Reshaping a minibinder against an archaeal DUF6998 protein

The starting design is a 75-residue minibinder that lays its second helix across a helical face of the target, a DUF6998 domain-containing protein from an Altiarchaeales archaeon.

Target sequence: MESKQSIQKTFNEAQKQIKKLWKIQNKLSKLTTEKGDPYNRSLRILPDFVEAYACDRFNLKLSKNRNEPGYDCIDDDNKKYQIKYTVLKSKNGKERFSSYINNLKLDKFDYLIIVILNEKYEIKEVYKIPSNDLRNKKLYKFLSKDETTFKIGQAIEELRSSEYKVKR

Starting design: SISDEIARRSKEIDRLIDRQGDVEAMYVFIKILLAFIAHRDELDVEFRGRTYHLESMEEMLRFLDLMIEDLRRRQ

Structure prediction before any mutation:
């Protein structure tokens, strides 16, 4: 059984390689508009990184059917998890990230995990929210009417003081 | 331990990738690291036009050795 310190070493190595890859990809994407460009595939690595983090942190397993919409991972009790991320940018001391978490299907998952990274792809904040609390509790005001969009930009200050914030 | 074996191979792969700027190898290396973090014991990867069906952590370690050999040949 792998120790927590040993897994952390592997996580640190993956983060290092992702930072390197992102610098190359960002440069290449500015120089090419090719559809299906092999280098564009690695723009999807950040979702995979966040999913792996969540699987380790919350003891989840990736869904075998990667084409099934609405959730990414399951726990040992067959609870379904949707994993979302956003990148926190800071300019002149002002925080900026996407105003929205999109493409939610609240009927398809039991928990939403939101991972907030900085521009160096370091994980800064993590939230675990029961899907029912998105609909029925104080967070409902941050859902769009069709319930597919969560207004993270408006919700963030309330989330930071909430029971949904994952410690450490 | 598995983590020590990953770390040893990772040091060499990182060195070889840096010298060559091999984006494909970098991408596949990341996918394997993420599989270990996610506690997966199976993974399909494409590398150099061939698909590999890795069905254990040991097979993933052997694949890292395959990558090292490949990167050394391209050096």
């Amino acid at each position: 059984m792998e120790s927590k310190q040993s897994i952390q070493k592997t996580f640190n190595e993956a983060q290092k390689q992702i930072k390197k890859l992102w610098k190359i990809q960002n440069k290449l994407s500015k120089l090419t508009t090719e559809k299906g460009d092999p280098y564009n595939r690695s723009l999807r690595i950040l979702p995979d990184f966040v999913e792996a983090y969540a699987c380790d942190r919350f003891n989840l397993k990736l869904s075998k059917n990667r084409n099934e919409p609405g959730y990414d991972c399951i726990d040992d009790d067959n609870k379904k998890y949707q994993i979302k991320y956003t990148v926190l940018k800071s300019k002149n001391g002002k925080e900026r990230f996407s105003s929205y978490i999109n493409n939610l299907k609240l009927d398809k998952f039991d928990y939403l995990i939101i991972v907030i990274l900085n521009e160096k792809y370091e994980i800064k904040e993590v939230y675990k929210i029961p899907s029912n609390d998105l609909r029925n509790k104080k967070l409902y005001k941050f859902l769009s009417k069709d319930e597919t969009t969560f207004k993270i930009g408006q919700a963030i200050e309330e989330l930071r003081s909430s029971e949904y914030k994952v410690k450490r | 331990s598995i983590s020590d074996e990953i770390a040893r191979r990772s040091k060499e792969i990182d060195r070889l990738i840096d010298r060559q700027g091999d984006v494909e190898a970098m991408y596949v290396f990341i996918k394997i690291l993420l599989a270990f973090i996610a506690h997966r014991d199976e993974l399909d990867v494409e590398f150099r036009g061939r698909t590999y069906h890795l069905e254990s952590m040991e097979e993933m370690l052997r694949f890292l050795d395959l990558m090292i050999e490949d990167l050394r040949r391209r050096q």

On that second helix, the binder's Met26, Ile30, Leu33, Leu34 and Ile37 meet a largely nonpolar strip of the target that includes Phe11, Ala14, Ile18, Leu21, Phe49 and Ala52. The binder's first helix runs alongside, offering Asp14 and Asp18 to the target's Lys20. All structures and outcomes here come from computation, and none is a laboratory measurement. Each step alters the running best, initially this design, and is judged against it.

What happens with Ala7→Ile + Leu34→Asn + Arg40→Lys? The variant is expected to be a weaker binder, and the starting design stays. It cannot be placed reliably on the target. Leu34 lay against the target's Asp48, Phe49 and Ala52, where a polar amide seems a poor replacement. But Arg40 also touched the target's Leu62, and although Ala7 had no regular partner, no substitution can be singled out.

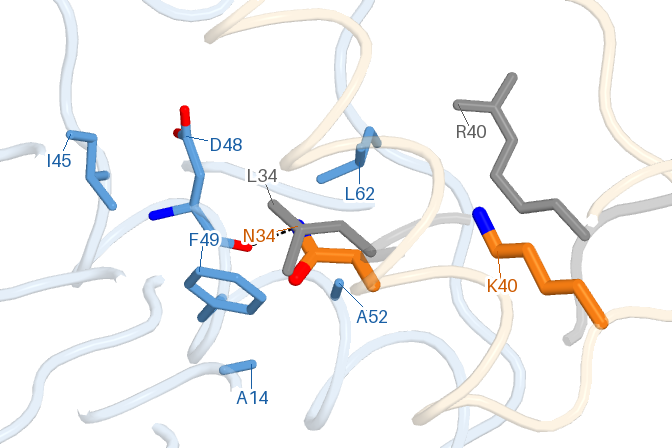
Leu34→Asn and Arg40→Lys near the target's Asp48, Phe49, Ala52 and Leu62, with old side chains gray, new ones orange and target residues blue. The close-ups each come from a single predicted structure, whose polar contacts are dashed; the description keeps to bonds found in a majority of the models.

How does Ile37→Val fare? It is expected to make a stronger binder and becomes the running best. Valine keeps isoleucine's contacts with the target's Thr10, Phe11 and Ala52 and adds Ile7. Nearby, the binder's Leu34 reaches the target's Ala14 and its Ala38 reaches Leu62, though its Ser10 leaves Glu13. Shedding one carbon may let the helix settle more snugly.

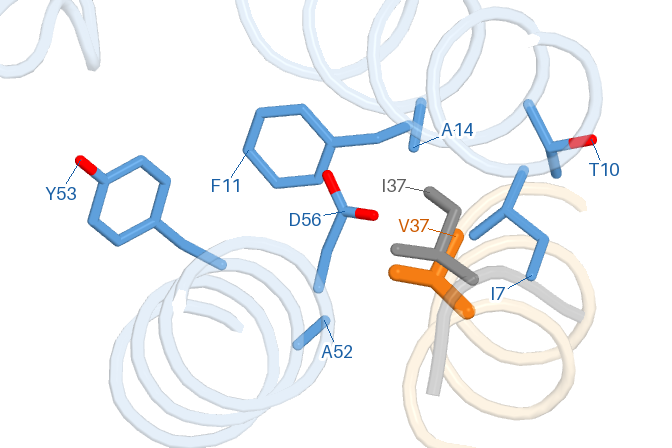
Ile37→Val among the target's Ile7, Thr10, Phe11 and Ala52.

And Ile30→Met, in the middle of the second helix? We expect a far weaker binder, and set it aside. Isoleucine fitted against the target's Gln17, Ile18 and Leu21, whereas the methionine variant has no dependable bound position. Both residues are nonpolar, so shape probably matters: a long, flexible chain fills space differently from a compact, branched one.

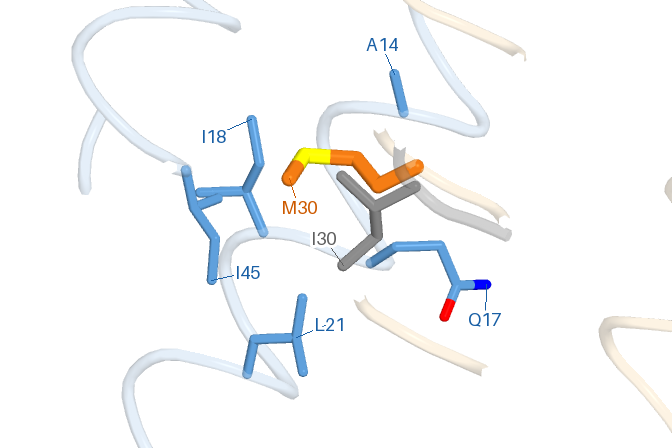
Ile30→Met beside the target's Gln17, Ile18 and Leu21.

What about Val28→Ile, on the same helix? A stronger binder is expected, and the substitution is kept. Neither side chain makes lasting contact with the target, although the binder's Val23 now meets the target's Tyr39 and its Tyr27 meets Arg41. The effect is presumably indirect, perhaps through the binder's own packing.

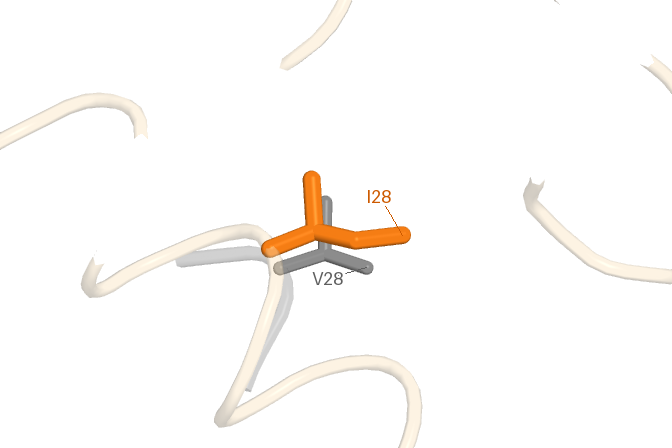
Val28→Ile, with no target residue near enough to draw.

Now take Met26→Leu: what follows? This is expected to be a stronger binder and takes over as the running best. Leucine retains the target's Lys20 and Leu21 and trades Ile24 for Gln17. The binder's Val23 shifts from Tyr39 to Ile24, its Leu34 gains Phe11, and its Ala38 forms a backbone hydrogen bond with the target's Leu62. The shorter side chain seems to improve seating along the whole helix.

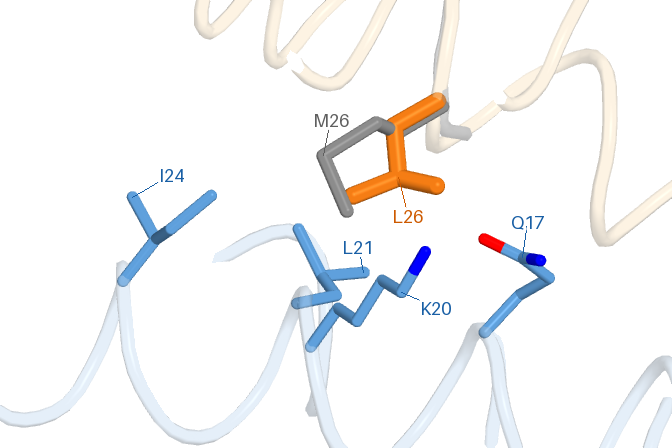
Met26→Leu beside the target's Gln17, Lys20, Leu21 and Ile24.

Where does Leu33→His take us? To what is expected to be a far weaker binder, so leucine stays. It rested on the target's Thr10, Glu13 and Ala14, and with histidine no convincing complex emerges. A rigid, polar ring is probably ill suited to the close nonpolar fit over that alanine.

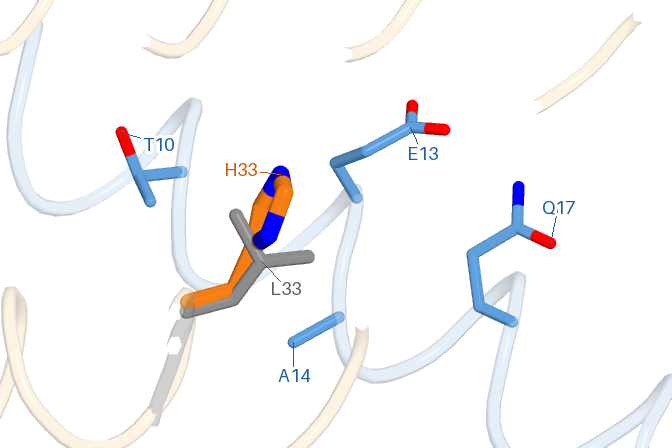
Leu33→His facing the target's Thr10, Glu13 and Ala14.

What of Leu34→Trp, one position along? It is expected to be a far weaker binder and is dropped. Leucine was surrounded by the target's Phe11, Ala14, Asp48, Phe49 and Ala52, while the tryptophan variant finds no settled placement. The likely lesson is that an already well-filled pocket has little room for a double ring.

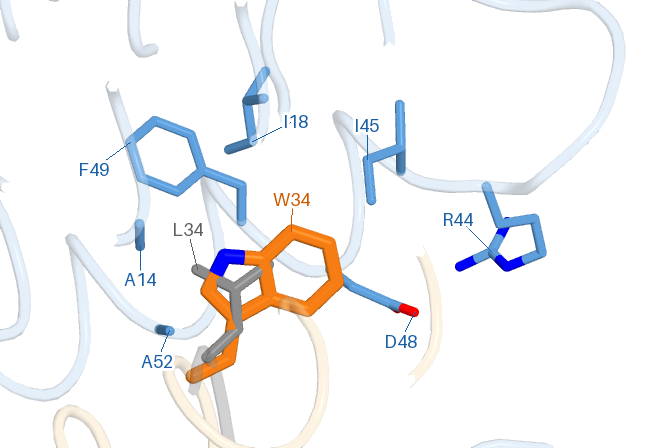
Leu34→Trp among the target's Ala14, Asp48, Phe49 and Ala52.

What comes of Ser3→Ala + Asp4→Glu + His39→Gly? The combination is expected to be a stronger binder, and all three carry forward. Position 3 loses its side-chain hydrogen bond to the target's Glu2 but keeps the backbone one. Position 4 stays off the interface, and Gly39, in a loop, only grazes the target's Lys61, against which histidine rested. The contacts do not explain the gain. Alanine and glutamate favor helices and glycine eases turns, so the binder's own shape may benefit.

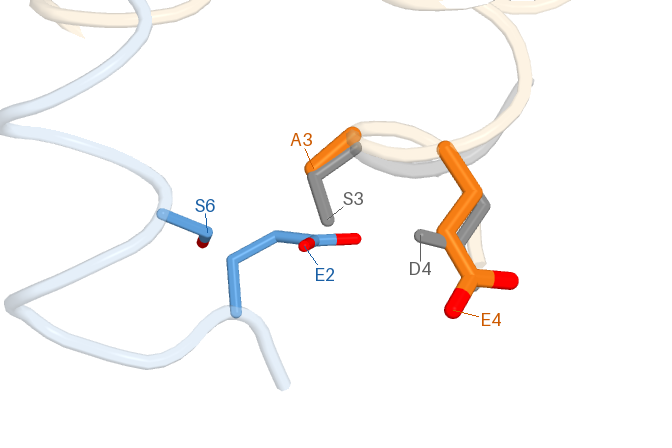
Ser3→Ala and Asp4→Glu near the target's Glu2 and Ser6.

How about Ile30→Ser + Lys31→Asn + Phe36→Val? Here a far weaker binder is expected, and the running best stands. Ile30 covered the target's Gln17, Ile18, Leu21 and Ile45, Lys31 formed a salt bridge with its Asp48, and Phe36 lay along its Glu2, Ile7 and Thr10. The variant has no trustworthy placement, plausibly because it sheds nonpolar surface and a charge pair together.

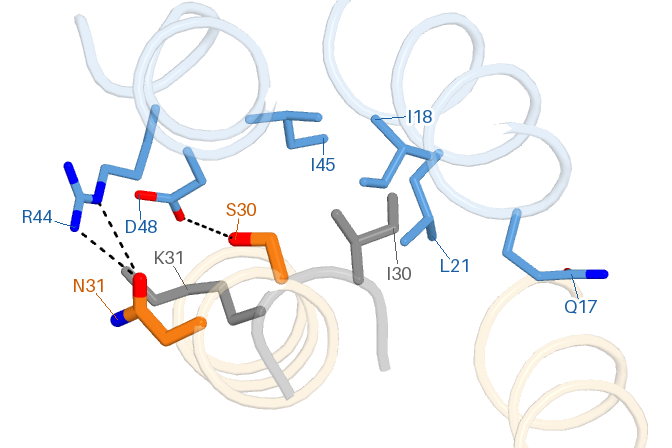
Ile30→Ser and Lys31→Asn near the target's Ile18, Leu21, Ile45 and Asp48.

What does Ala3→Val + Ile30→Met + Arg40→Lys do? It is expected to give a far weaker binder and is not kept. Again the bound position is uncertain. Ala3 bonded to the target's Glu2 through its backbone, and Arg40 paired with the target's Glu51. Either substitution could matter, but methionine at 30 caused a large predicted loss alone, making it the leading suspect.

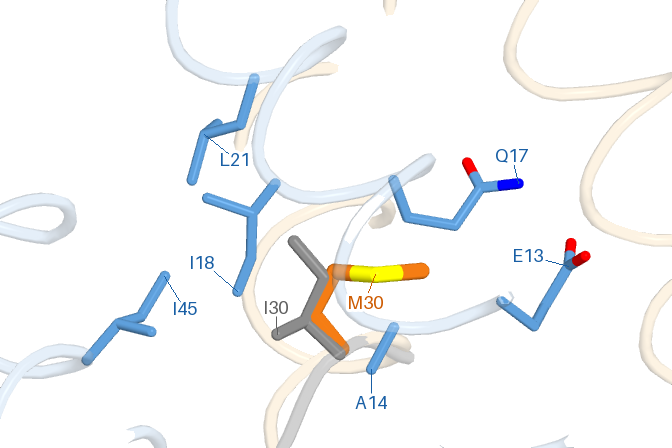
Ile30→Met, overlaid on the earlier design's pose, near the target's Gln17, Ile18, Leu21 and Ile45.

Suppose we make Leu33→Asn + Asp41→Asn + Glu42→Ala? The result is expected to be a far weaker binder, so we discard it. No reliable complex is predicted. In the loop, Asp41 had a salt bridge to the target's Lys64, while Glu42 only brushed its Arg66. Losing that bridge may contribute, and asparagine at 33, like histidine earlier, brings polarity to the patch at the target's Thr10 and Ala14.

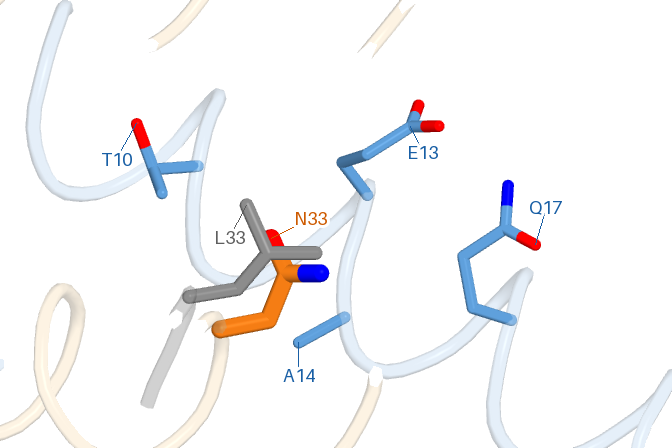
Leu33→Asn, overlaid on the earlier design's pose, near the target's Thr10, Glu13 and Ala14.

How does Phe36→Tyr + Val37→Ile + Leu66→Met turn out? It is expected to be a far weaker binder and is left behind. Tyrosine adds hydrogen bonds to the target's Glu2 and Ser6, isoleucine touches the same residues as valine, and position 66, on the third helix, stays clear. Yet the binder's Leu34 loses the target's Phe11 and Ala14, and its Ile2 loses a backbone bond to Glu2. Added bulk may unseat the helix, which new hydrogen bonds need not repay.

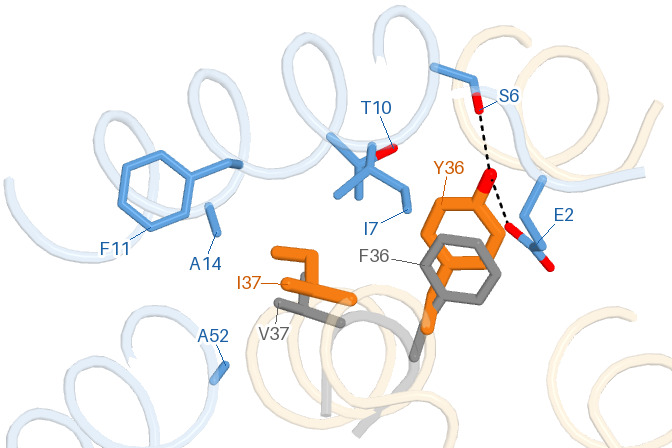
Val37→Ile and Phe36→Tyr near the target's Glu2, Ser6, Ile7, Thr10 and Phe11.

What should we expect from Glu5→Ala? About the same predicted binding, which leaves the running best in place. This first-helix position has no persistent target partner before or after, so its charge seems to matter little.

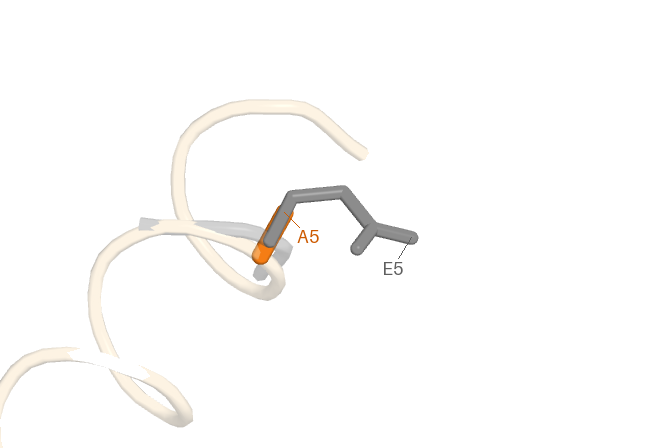
Glu5→Ala, with no target residue within drawing range.

And Asp14→His + Leu34→Lys + Phe36→Asn? This variant is expected to be a far weaker binder and goes no further. Its placement is unresolved. The binder's Asp14 had bonded with the target's Gln17 and Lys20, lysine brings a charge to the pocket lined by the target's Phe11 and Phe49, and asparagine removes the ring beside its Ile7. Any of these could be costly.

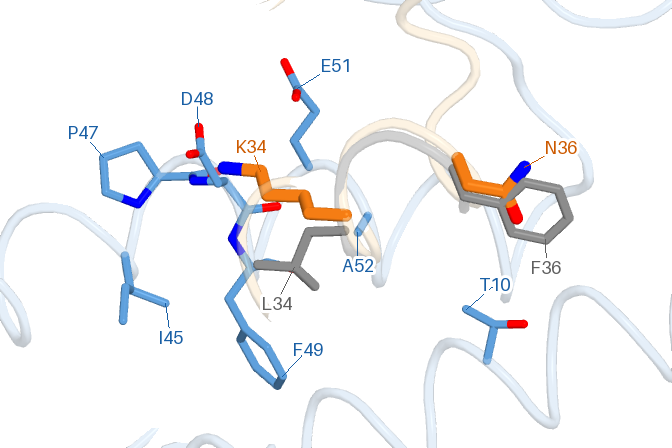
Leu34→Lys and Phe36→Asn, overlaid on the earlier design's pose, near the target's Thr10, Asp48, Phe49 and Ala52.

What results from Asp22→Ala + Phe29→Trp + Ala38→Ser? A stronger binder is expected, and this becomes the running best. Tryptophan extends from the target's Gln17 to Glu13. Serine keeps the backbone bond with the target's Leu62, exchanges Cys55 for Glu51, and adds a hydrogen bond to the backbone of Ala52. Loop position 22 stays out of contact, and the binder's Asp14 loses its bond to Gln17. The broader ring and the new hydroxyl are both plausible contributors, though neither is tested alone.

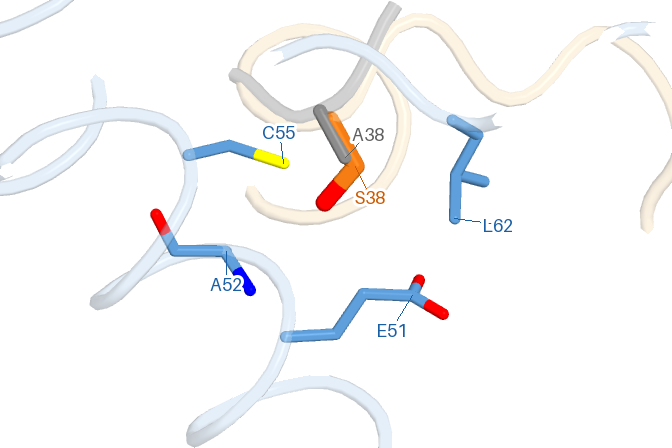
Ala38→Ser beside the target's Glu51, Ala52, Cys55 and Leu62.

What happens under Tyr27→Met + Leu33→Ala + Phe36→Ile? We expect a far weaker binder and keep the running best. Methionine holds the target's Ile45 and adds Leu21 and Leu43, but Ala33 and Ile36 merely skim the surface around the target's Thr10 that their predecessors covered. The binder's Asp18 also loses its salt bridge to Lys20. Thinner packing at 33 and 36 probably outweighs anything gained at 27.

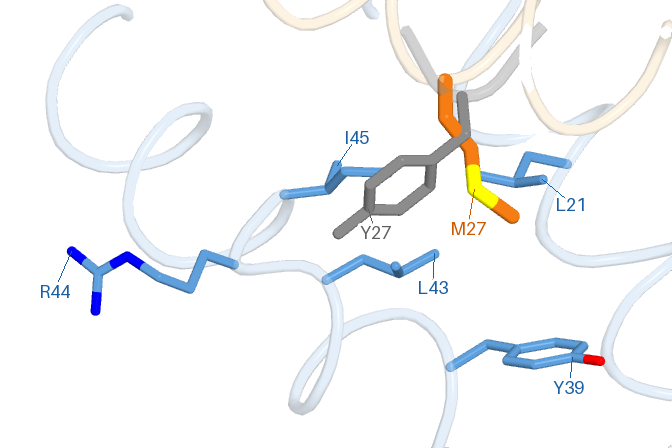
Tyr27→Met near the target's Leu21, Leu43 and Ile45.

Where does Trp29→Tyr + Val37→Ile + Ser38→Ala lead? It too is expected to be a far weaker binder, and is not adopted. Tyrosine hydrogen-bonds to the target's Glu13, but position 37 loses Ile7, Asp56 and a backbone bond to Lys61, and position 38 loses its hydrogen bonds to Ala52 and Leu62. The binder's Leu34 again withdraws from the target's Phe11 and Ala14. That shift accompanies each return of isoleucine, suggesting it props the helix up, though the other substitutions may share the cost.

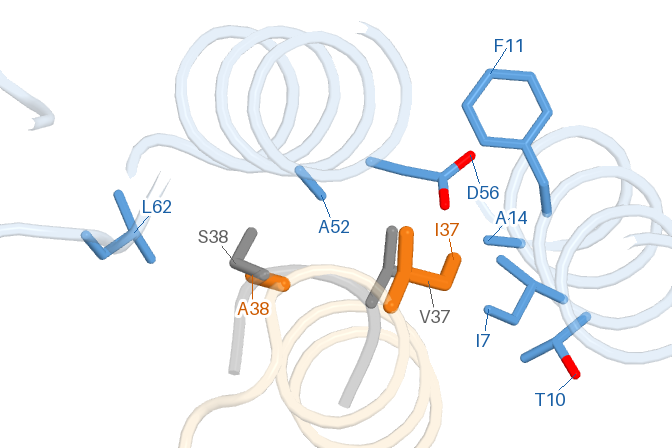
Val37→Ile and Ser38→Ala near the target's Ile7, Phe11, Ala52, Asp56 and Leu62.

What about Ile2→Val + Tyr27→Phe + Trp29→Met? A far weaker binder is expected, so the running best is unchanged. Valine preserves the backbone bond to the target's Glu2, and phenylalanine adds its Arg41 and Arg44 to Ile45. Methionine keeps the target's Gln17 but loses Glu13. Giving up the broad ring may hurt, but these modest changes do not account well for so large a drop.

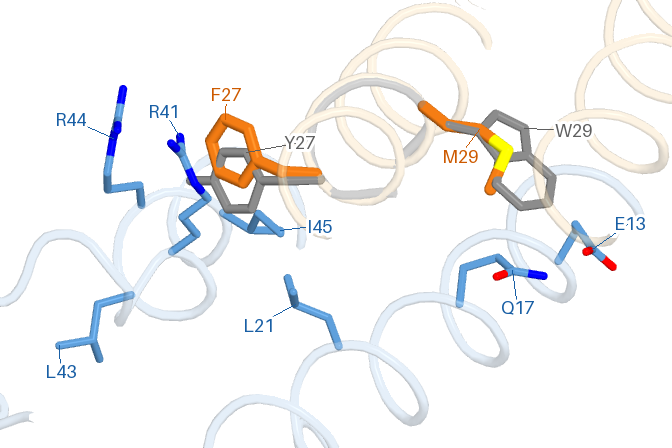
Tyr27→Phe and Trp29→Met near the target's Glu13, Gln17, Arg41, Arg44 and Ile45.

The best design overall carries Ser3→Ala + Asp4→Glu + Asp22→Ala + Met26→Leu + Val28→Ile + Phe29→Trp + Ile37→Val + Ala38→Ser + His39→Gly. It is expected to be a far stronger binder than the start, and its interface is predicted with confidence.

Final design: SIAEEIARRSKEIDRLIDRQGAVEALYIWIKILLAFVSGRDELDVEFRGRTYHLESMEEMLRFLDLMIEDLRRRQ

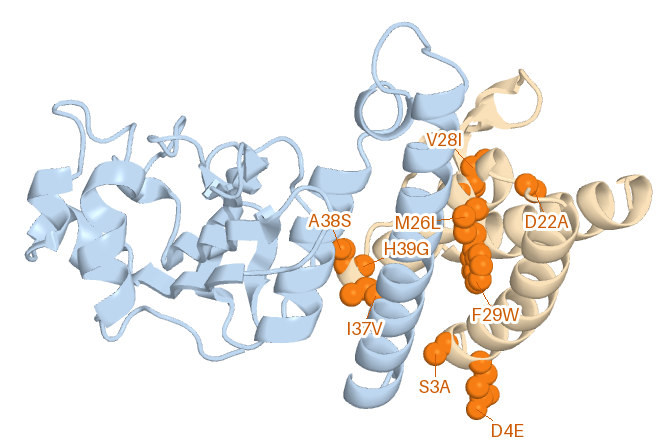
The whole final complex, with the target pale blue, the binder pale orange and side chains that differ from the start as orange spheres.

So what does this target want? The predictions favor a helix of closely fitted nonpolar side chains: leucine at binder position 26 by the target's Leu21, isoleucine at 30 against Ile18 and Ile45, leucine at 33 over Ala14, leucine at 34 between Phe11 and Phe49, and the smaller valine at 37 by Ile7 and Ala52. With less certainty, since they changed only in combinations, they favor aromatic rings at 29 and 36 and serine at 38, bonding to the target's backbone. Around the rim, the best design keeps Asp14 and Asp18 paired with the target's Lys20, Lys31 with Asp48, and Arg40 with Asp48 and Glu51.

The predictions argue against methionine at 30, histidine at 33, tryptophan at 34 and isoleucine at 37, and more tentatively against other polar or undersized residues in this central strip. They favor a snug fit there over extra bulk or added hydrogen bonds at its edge.